Editing an antibody Fv against PurS

The target is the phosphoribosylformylglycinamidine synthase subunit PurS from Actinomycetota: MKATIYITRRPDIADPQGAAVLRGVHDLGFAQVDSIRIDKVITIELGATDLDGARADVEAMCEKLLANPVMEDYRIVLHEDDGDA

The starting heavy (HC) and light (LC) chains, each numbered sequentially, are: VH: EVQLLESGGGVVQPGGSLRLSCAASGFTLSNSTMNWVRQAPGRGLEWVSAIRGLSGRTYYADSVKGRFTISRDNSKNTLYLQMNSLRAEDTAVYYCAKESLLEVGEDYYPAIDYWGQGTLVTVSS VL: DIVMTQSPLSLPVTPGEPASISCRSSQSNPFPGLPDQLDWYLQKPGQSPQLLIYLVSNRLSGVPDRFSGSGSGTDFTLKISRVEAEDVGVYYCMQLSSSRYTFGQGTRLEIK

Co-folded model of the target and the binder:
Amino acid sequence: MKATIYITRRPDIADPQGAAVLRGVHDLGFAQVDSIRIDKVITIELGATDLDGARADVEAMCEKLLANPVMEDYRIVLHEDDGDA
Amino acid sequence: EVQLLESGGGVVQPGGSLRLSCAASGFTLSNSTMNWVRQAPGRGLEWVSAIRGLSGRTYYADSVKGRFTISRDNSKNTLYLQMNSLRAEDTAVYYCAKESLLEVGEDYYPAIDYWGQGTLVTVSS
Amino acid sequence: DIVMTQSPLSLPVTPGEPASISCRSSQSNPFPGLPDQLDWYLQKPGQSPQLLIYLVSNRLSGVPDRFSGSGSGTDFTLKISRVEAEDVGVYYCMQLSSSRYTFGQGTRLEIK
């Protein structure tokens, strides 16, 4: 079983890093760039066969470690490796 | 079979308190994100609060933050909503709701697909 | 901070005719490459809400194929190809953002 975790900064949180990177891109001459965002994708391989338990475990990893609960949102996608059974 | 049964609603004065319960069966409460959703008479649905399955992290709508507390007792498979400093605008039917994992292709995504029957809370003088 | 706006808020329909309900989000999906987490619910008179469609276009098992969902970005639509009397109720769109759920105002579908 595989879990893919998508992590992005919350839209209502100020992003001074994004603003600084955008300014740097403009200083390099790319004035047409309207916005820049850098997100994270984490892929986890696990041996769980129980979808609900696997979701709960990965969710706890996100809440405790992988995502910043103040600054970031995340989404977990569970993927079934083969046919089920 | 998944079943959710809310209880604890009633009539209470402004400034009062109530505790709602949601008895869950057919699944392990700590494996799912659980939600409270309310509906004022003749009005639409409003999300109130959630508690994450294993981590137990809690989330609240701004309208109730600081006054309501979501909690659970995993040994009783029961979800709670403690409502303090109640106001007239808190008058509503309160639903307990469960997320499940639903399949799209080989991927699984959460959605709220099980709801209780609701319990009525009336805040009036 | 998402606002979900539905239109129309009241939708009288003659049985056998189509119906269409619009839902607009104040914010586009912040996760490019993932489906929008936009769900549709029906609340029949005197009942709890029930899930009809999840992730924009996927019908829950047991939902008739006359119901279909579409859309992307900020604009989403629920269509009923031929309205039946059992379809009466209030339809809600809902979106997950920032660990919060936000419902639209609801669209009351009635037989005229």

All structures and binding effects here are computed, not measured, and may be mistaken.

HC R52K, in CDR-H2, is predicted to improve binding. Arg52 forms salt bridges with Glu59 and Glu63 on a target helix and rests against Glu59. Lys52 keeps only the bridge to Glu59 but lies against both glutamates. The slimmer lysine may fit this acidic patch better while still supplying a positive charge. This variant becomes the running best.

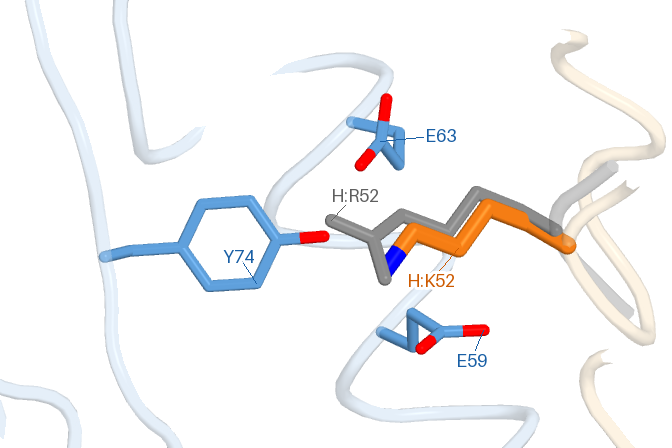
HC R52K near target Glu59, Glu63 and Tyr74, with the old side chain gray, the new one orange and target residues blue. Only one of the repeated predictions is pictured each time, with dashes for its possible hydrogen bonds; a bond that most other predictions lack is treated as absent in the text.

Together, LC P30L and LC P35N in CDR-L1 are predicted to impair binding. Leu30 keeps the proline's contact with target Thr8 and adds Pro11, and the backbone hydrogen bonds from positions 30 and 35 to target Arg37 and Arg75 survive. Across the interface, HC Lys52 loses its salt bridge. Replacing two rigid prolines may loosen the loop, though neither edit can be blamed separately. Both are dropped.

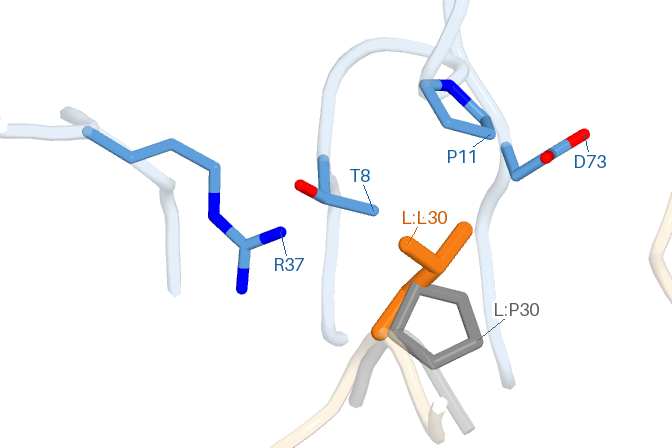
LC P30L with target Thr8, Pro11, Arg37 and Asp73.

LC S99Q, in CDR-L3, is predicted to improve binding. Ser99 only grazes target Glu63. The longer glutamine reaches a target strand, where it hydrogen bonds to Asp73 and the backbone of Tyr74 and packs against Tyr74. Its neighbors rearrange: LC Leu96 takes over hydrogen bonding to target Arg75 from LC Pro35 and Gln37, and LC Ser98 gives up its bond to Asp73. An amide that can both donate and accept hydrogen bonds seems well suited to this strand. The edit joins the running best.

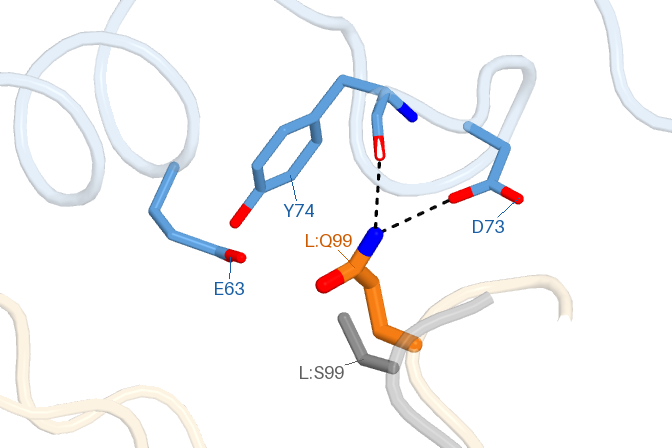
LC S99Q with target Glu63, Asp73 and Tyr74.

Combining HC E106S and HC D113G in CDR-H3 is predicted to leave binding about the same. Glutamate and serine at 106 both merely brush target Leu78, His79 and Glu80, and position 113 has no lasting target contact. HC Glu99 gains a salt bridge to target Arg55 but also nears the like-charged Glu59, and these effects may cancel. Neither edit is kept.

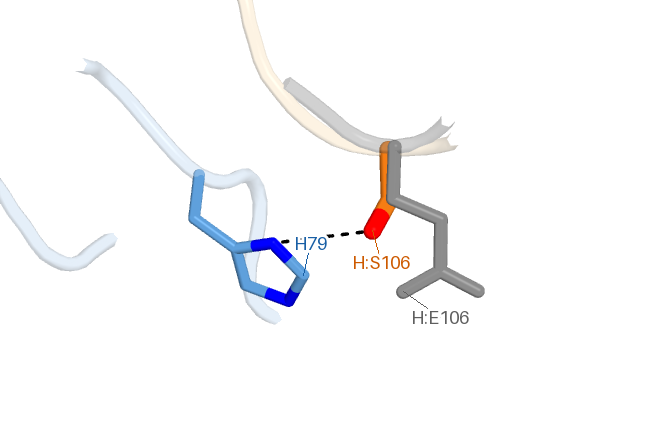
HC E106S beside target His79.

The variant with HC S55K and LC P30K is predicted to impair binding severely. LC Lys30 gains a salt bridge to target Asp73 and a contact with Pro11. In CDR-H2, however, Ser55 sits against target Ala60 and Glu63, whereas Lys55 lies against the positively charged Lys64. HC Thr33 loses its hydrogen bond to Glu59, HC Lys52 its packing on Glu63, and HC Arg57 its bond to the Glu63 backbone. The long side chain may unseat the heavy chain from the helix, although the LC edit could contribute. The running best stands.

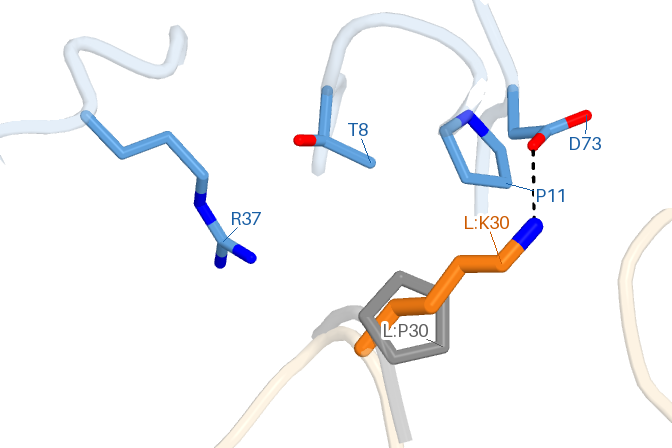
LC P30K with target Thr8, Pro11, Arg37 and Asp73.

LC Q37L, in CDR-L1, is predicted to impair binding. Gln37 has little contact with target Arg75 in the running best, while Leu37 packs against it. LC Leu96 loses its packing and backbone hydrogen bond there, and LC Asn29 and Pro35 bond to the arginine instead. A polar amide may be a better neighbor for this charged group than a hydrocarbon, but the exchange of contacts does not settle the cause. Gln37 stays.

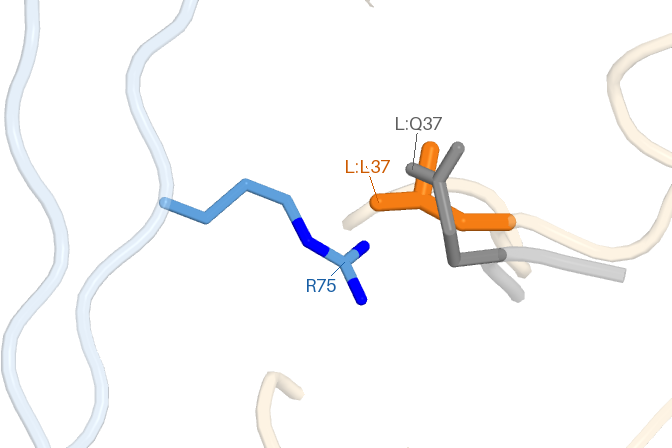
LC Q37L beside target Arg75.

On its own, HC E106S has little predicted effect on binding. Where the glutamate only skims the target, Ser106 forms a backbone-to-backbone hydrogen bond with target Glu80. That bond brings no evident benefit, and the edit is set aside.

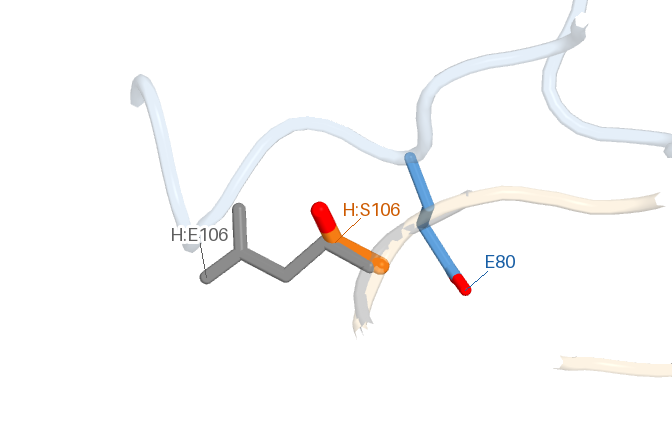
HC E106S beside target Glu80.

HC D107S, in CDR-H3, is predicted to leave binding essentially unchanged. Serine keeps the aspartate's hydrogen bond to target His79 and loses its contact with Val77. A small hydroxyl appears to serve as well as a carboxylate here. The running best is unchanged.

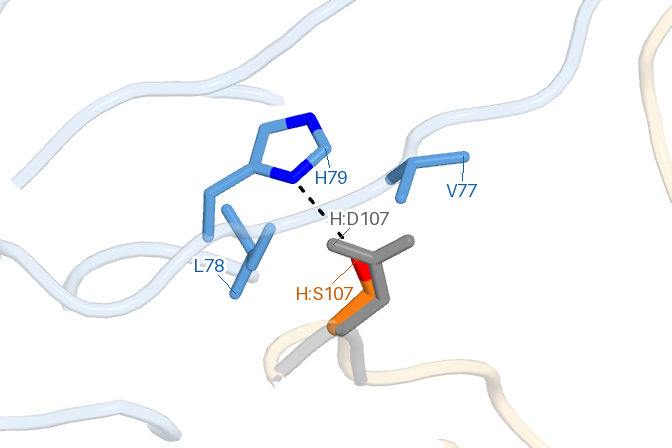
HC D107S with target Val77, Leu78 and His79.

Pairing HC D107S with HC P110S is predicted to improve binding. Ser107 again holds His79 without touching Val77, and Ser110 largely gives up the proline's packing against target Arg55. HC Leu101 gains contact with target Leu78, while HC Lys52 loses its salt bridge and HC Glu106 approaches the like-charged target Asp82. Since D107S alone changes little, the gain probably comes from P110S or from the combination. Removing the proline may let CDR-H3 settle differently against the target. Both edits enter the running best.

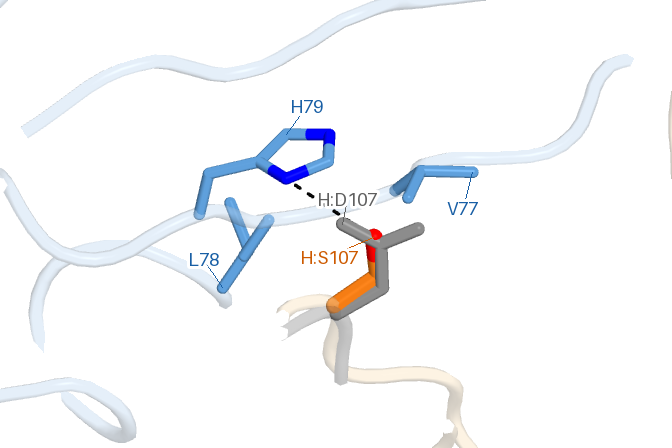
HC D107S with target Val77, Leu78 and His79.

HC S55L with LC L96E is predicted to impair binding greatly. Leu55 retains the serine's contacts with target Ala60 and Glu63 and adds Lys64. In CDR-L3, Glu96 trades the leucine's packing and backbone bond to target Arg75 for a salt bridge. Those gains look attractive, but HC Thr33, Lys52 and Arg57 lose the same helix contacts as in the S55K variant. The repetition suggests that position 55 lacks room for a large side chain, charged or not, though neither substitution is tested alone. Both edits are discarded.

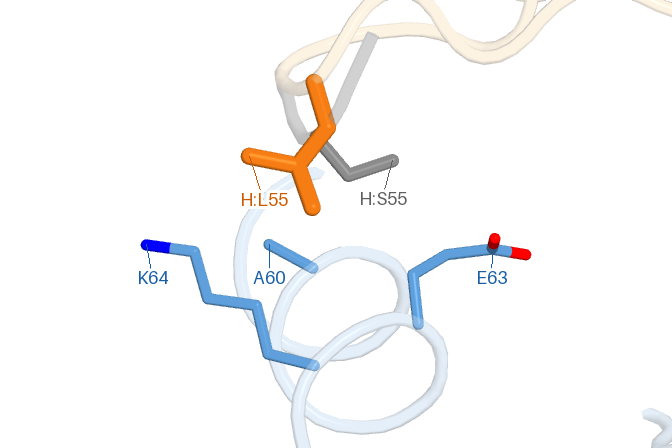
HC S55L with target Ala60, Glu63 and Lys64.

Predicted binding stays about level with HC G53P and HC E106S. In CDR-H2, Gly53 hydrogen bonds to target Glu59 through its backbone. Proline, which has no backbone NH, packs against Ala56 and Glu59 instead. HC Thr33 also loses its bond to Glu59, while HC Lys52 regains its salt bridge, and Ser106 removes the charge near target Asp82. Gains and losses may balance, and the pair is not carried forward.

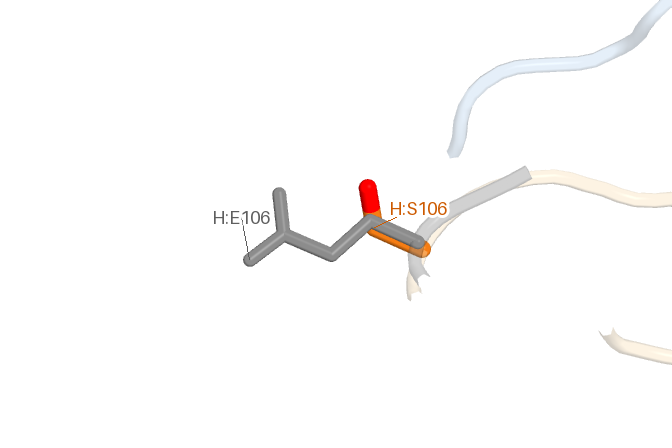
HC E106S, with no target residue close enough to be drawn.

HC N31R and HC L101V together make little difference to predicted binding. In CDR-H1, Asn31 hardly reaches target Asp52 and Ala56, whereas Arg31 forms a salt bridge with Asp50. In CDR-H3, the shorter Val101 keeps the leucine's contacts with target Leu51 and Arg55 but loses Leu78. The new bridge lies at the rim, where water may weaken it. The running best remains as it is.

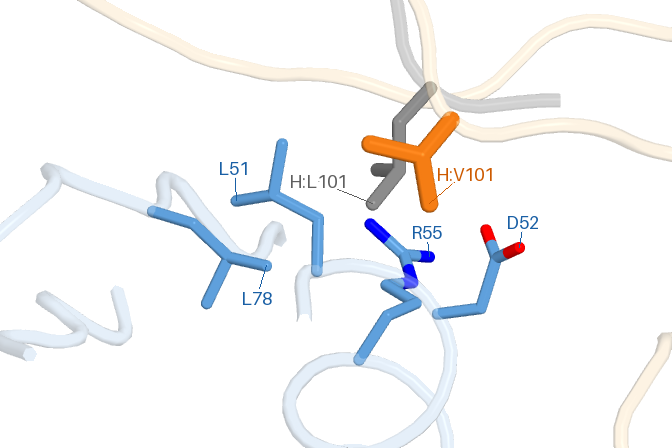
HC L101V with target Leu51, Asp52, Arg55 and Leu78.

HC L101V alone is also predicted to leave binding much the same. Valine again touches target Leu51 and Arg55 but not Leu78, and HC Leu54 shifts from target Ala60 to Asp57. Either aliphatic residue seems adequate, so the Leu78 contact is unlikely to explain the earlier gain from D107S and P110S by itself. It also appears that Arg31 was not hiding a penalty from valine. Leu101 is retained.

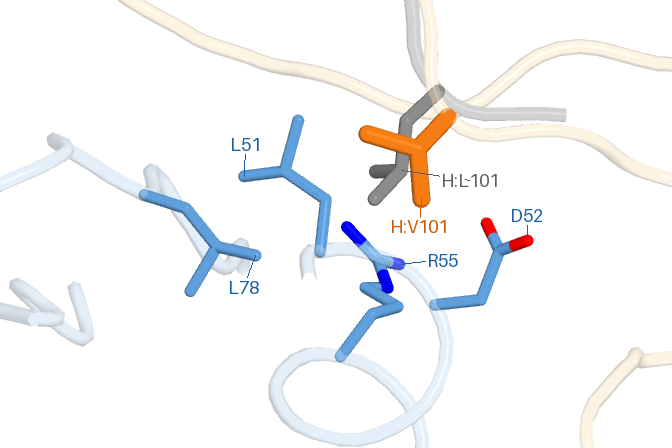
HC L101V with target Leu51, Asp52, Arg55 and Leu78.

Applied alone to the current running best, HC E106S is predicted to be roughly neutral. Serine removes the negative charge near target Asp82 and only brushes Leu78, His79 and Glu80. Any repulsion from Glu106 is probably weak, perhaps because solvent screens it. The edit is not adopted.

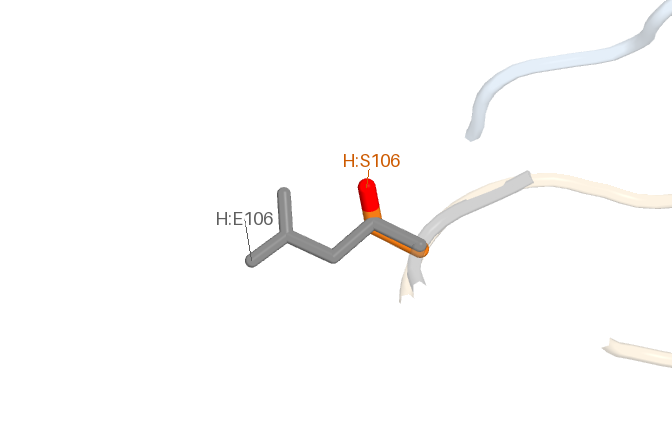
HC E106S, with no target residue near enough to appear.

With HC N31S, predicted binding hardly changes. Asparagine and serine both make only glancing contact with target Asp52 and Ala56, so the swap has little to gain or lose. Asn31 stays.

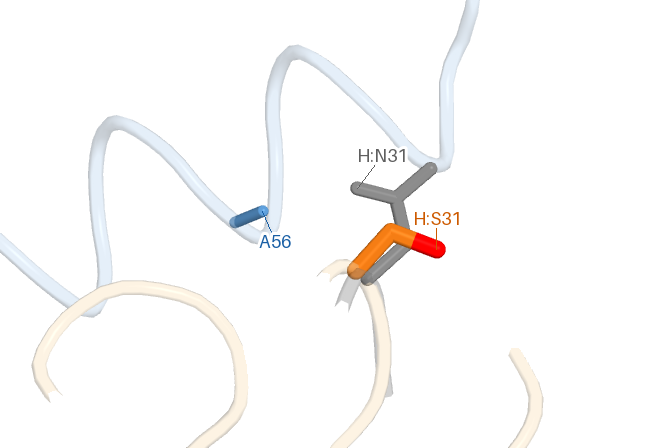
HC N31S beside target Ala56.

HC S32H, in CDR-H1, is predicted to leave binding about where it is. Ser32 has no persistent target contact, while the larger histidine packs against Asp52. On the light chain, target Arg75 switches from Leu96 back to Pro35 and Gln37. The added rim contact seems to be worth little, and the edit is left out.

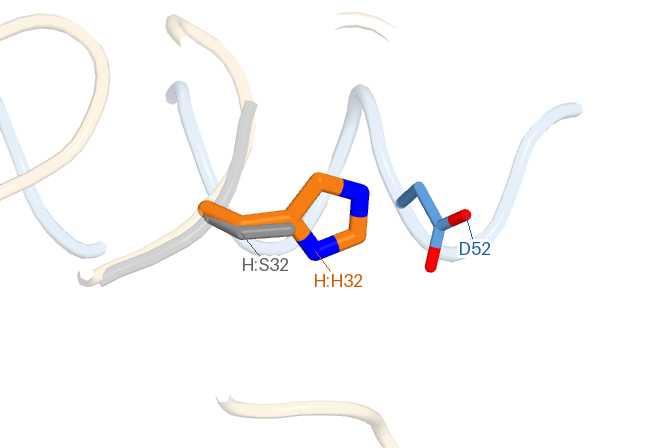
HC S32H beside target Asp52.

The best design overall carries HC R52K, HC D107S, HC P110S and LC S99Q. It is predicted to bind far better than the start, with moderate confidence in the modelled interface. Its sequence is: VH: EVQLLESGGGVVQPGGSLRLSCAASGFTLSNSTMNWVRQAPGRGLEWVSAIKGLSGRTYYADSVKGRFTISRDNSKNTLYLQMNSLRAEDTAVYYCAKESLLEVGESYYSAIDYWGQGTLVTVSS VL: DIVMTQSPLSLPVTPGEPASISCRSSQSNPFPGLPDQLDWYLQKPGQSPQLLIYLVSNRLSGVPDRFSGSGSGTDFTLKISRVEAEDVGVYYCMQLSSQRYTFGQGTRLEIK

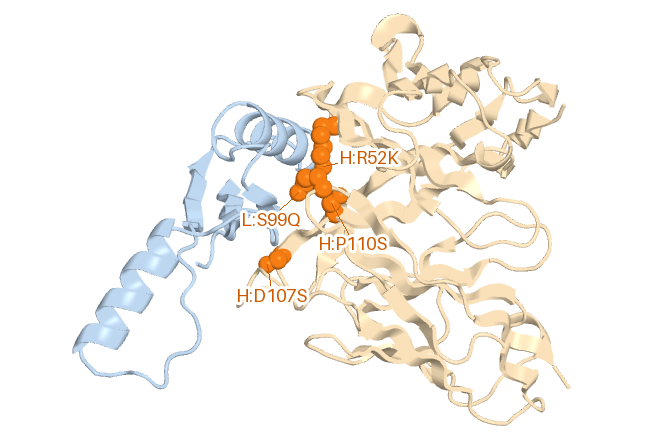
The final complex, with the target pale blue, the binder pale orange and side chains that differ from the start as orange spheres.

On the target's acidic helix, the predictions favor polar and basic partners for Glu59 and Glu63: HC Thr33, Lys52, Arg57 and Tyr59, with lysine preferred to arginine at 52. HC Leu54 covers the small target residues Ala56 and Ala60, and HC position 55 appears best kept small.

Along the target strand from Asp73 to His79, the predictions favor hydrogen bonding flanked by hydrophobic packing. LC Gln99 reaches Asp73 and Tyr74, LC Phe31 and Leu34 lie across this strand and neighboring Tyr6, and LC Leu96 meets Arg75, near which LC position 37 does better as glutamine than leucine. HC Tyr108 pairs with the Leu78 backbone, HC Tyr109 covers Val77, and an aliphatic side chain at HC 101 contacts Leu51 and Arg55. Serines at HC 107 and 110 are favored as a pair.

The predictions argue against replacing LC Pro30 and Pro35 together, and against variants that put bulk at HC 55, even when a partner edit adds a salt bridge elsewhere. The edits tried at HC 31, 32 and 106 offer little, so a new contact at the rim is not in itself a sign of better predicted binding.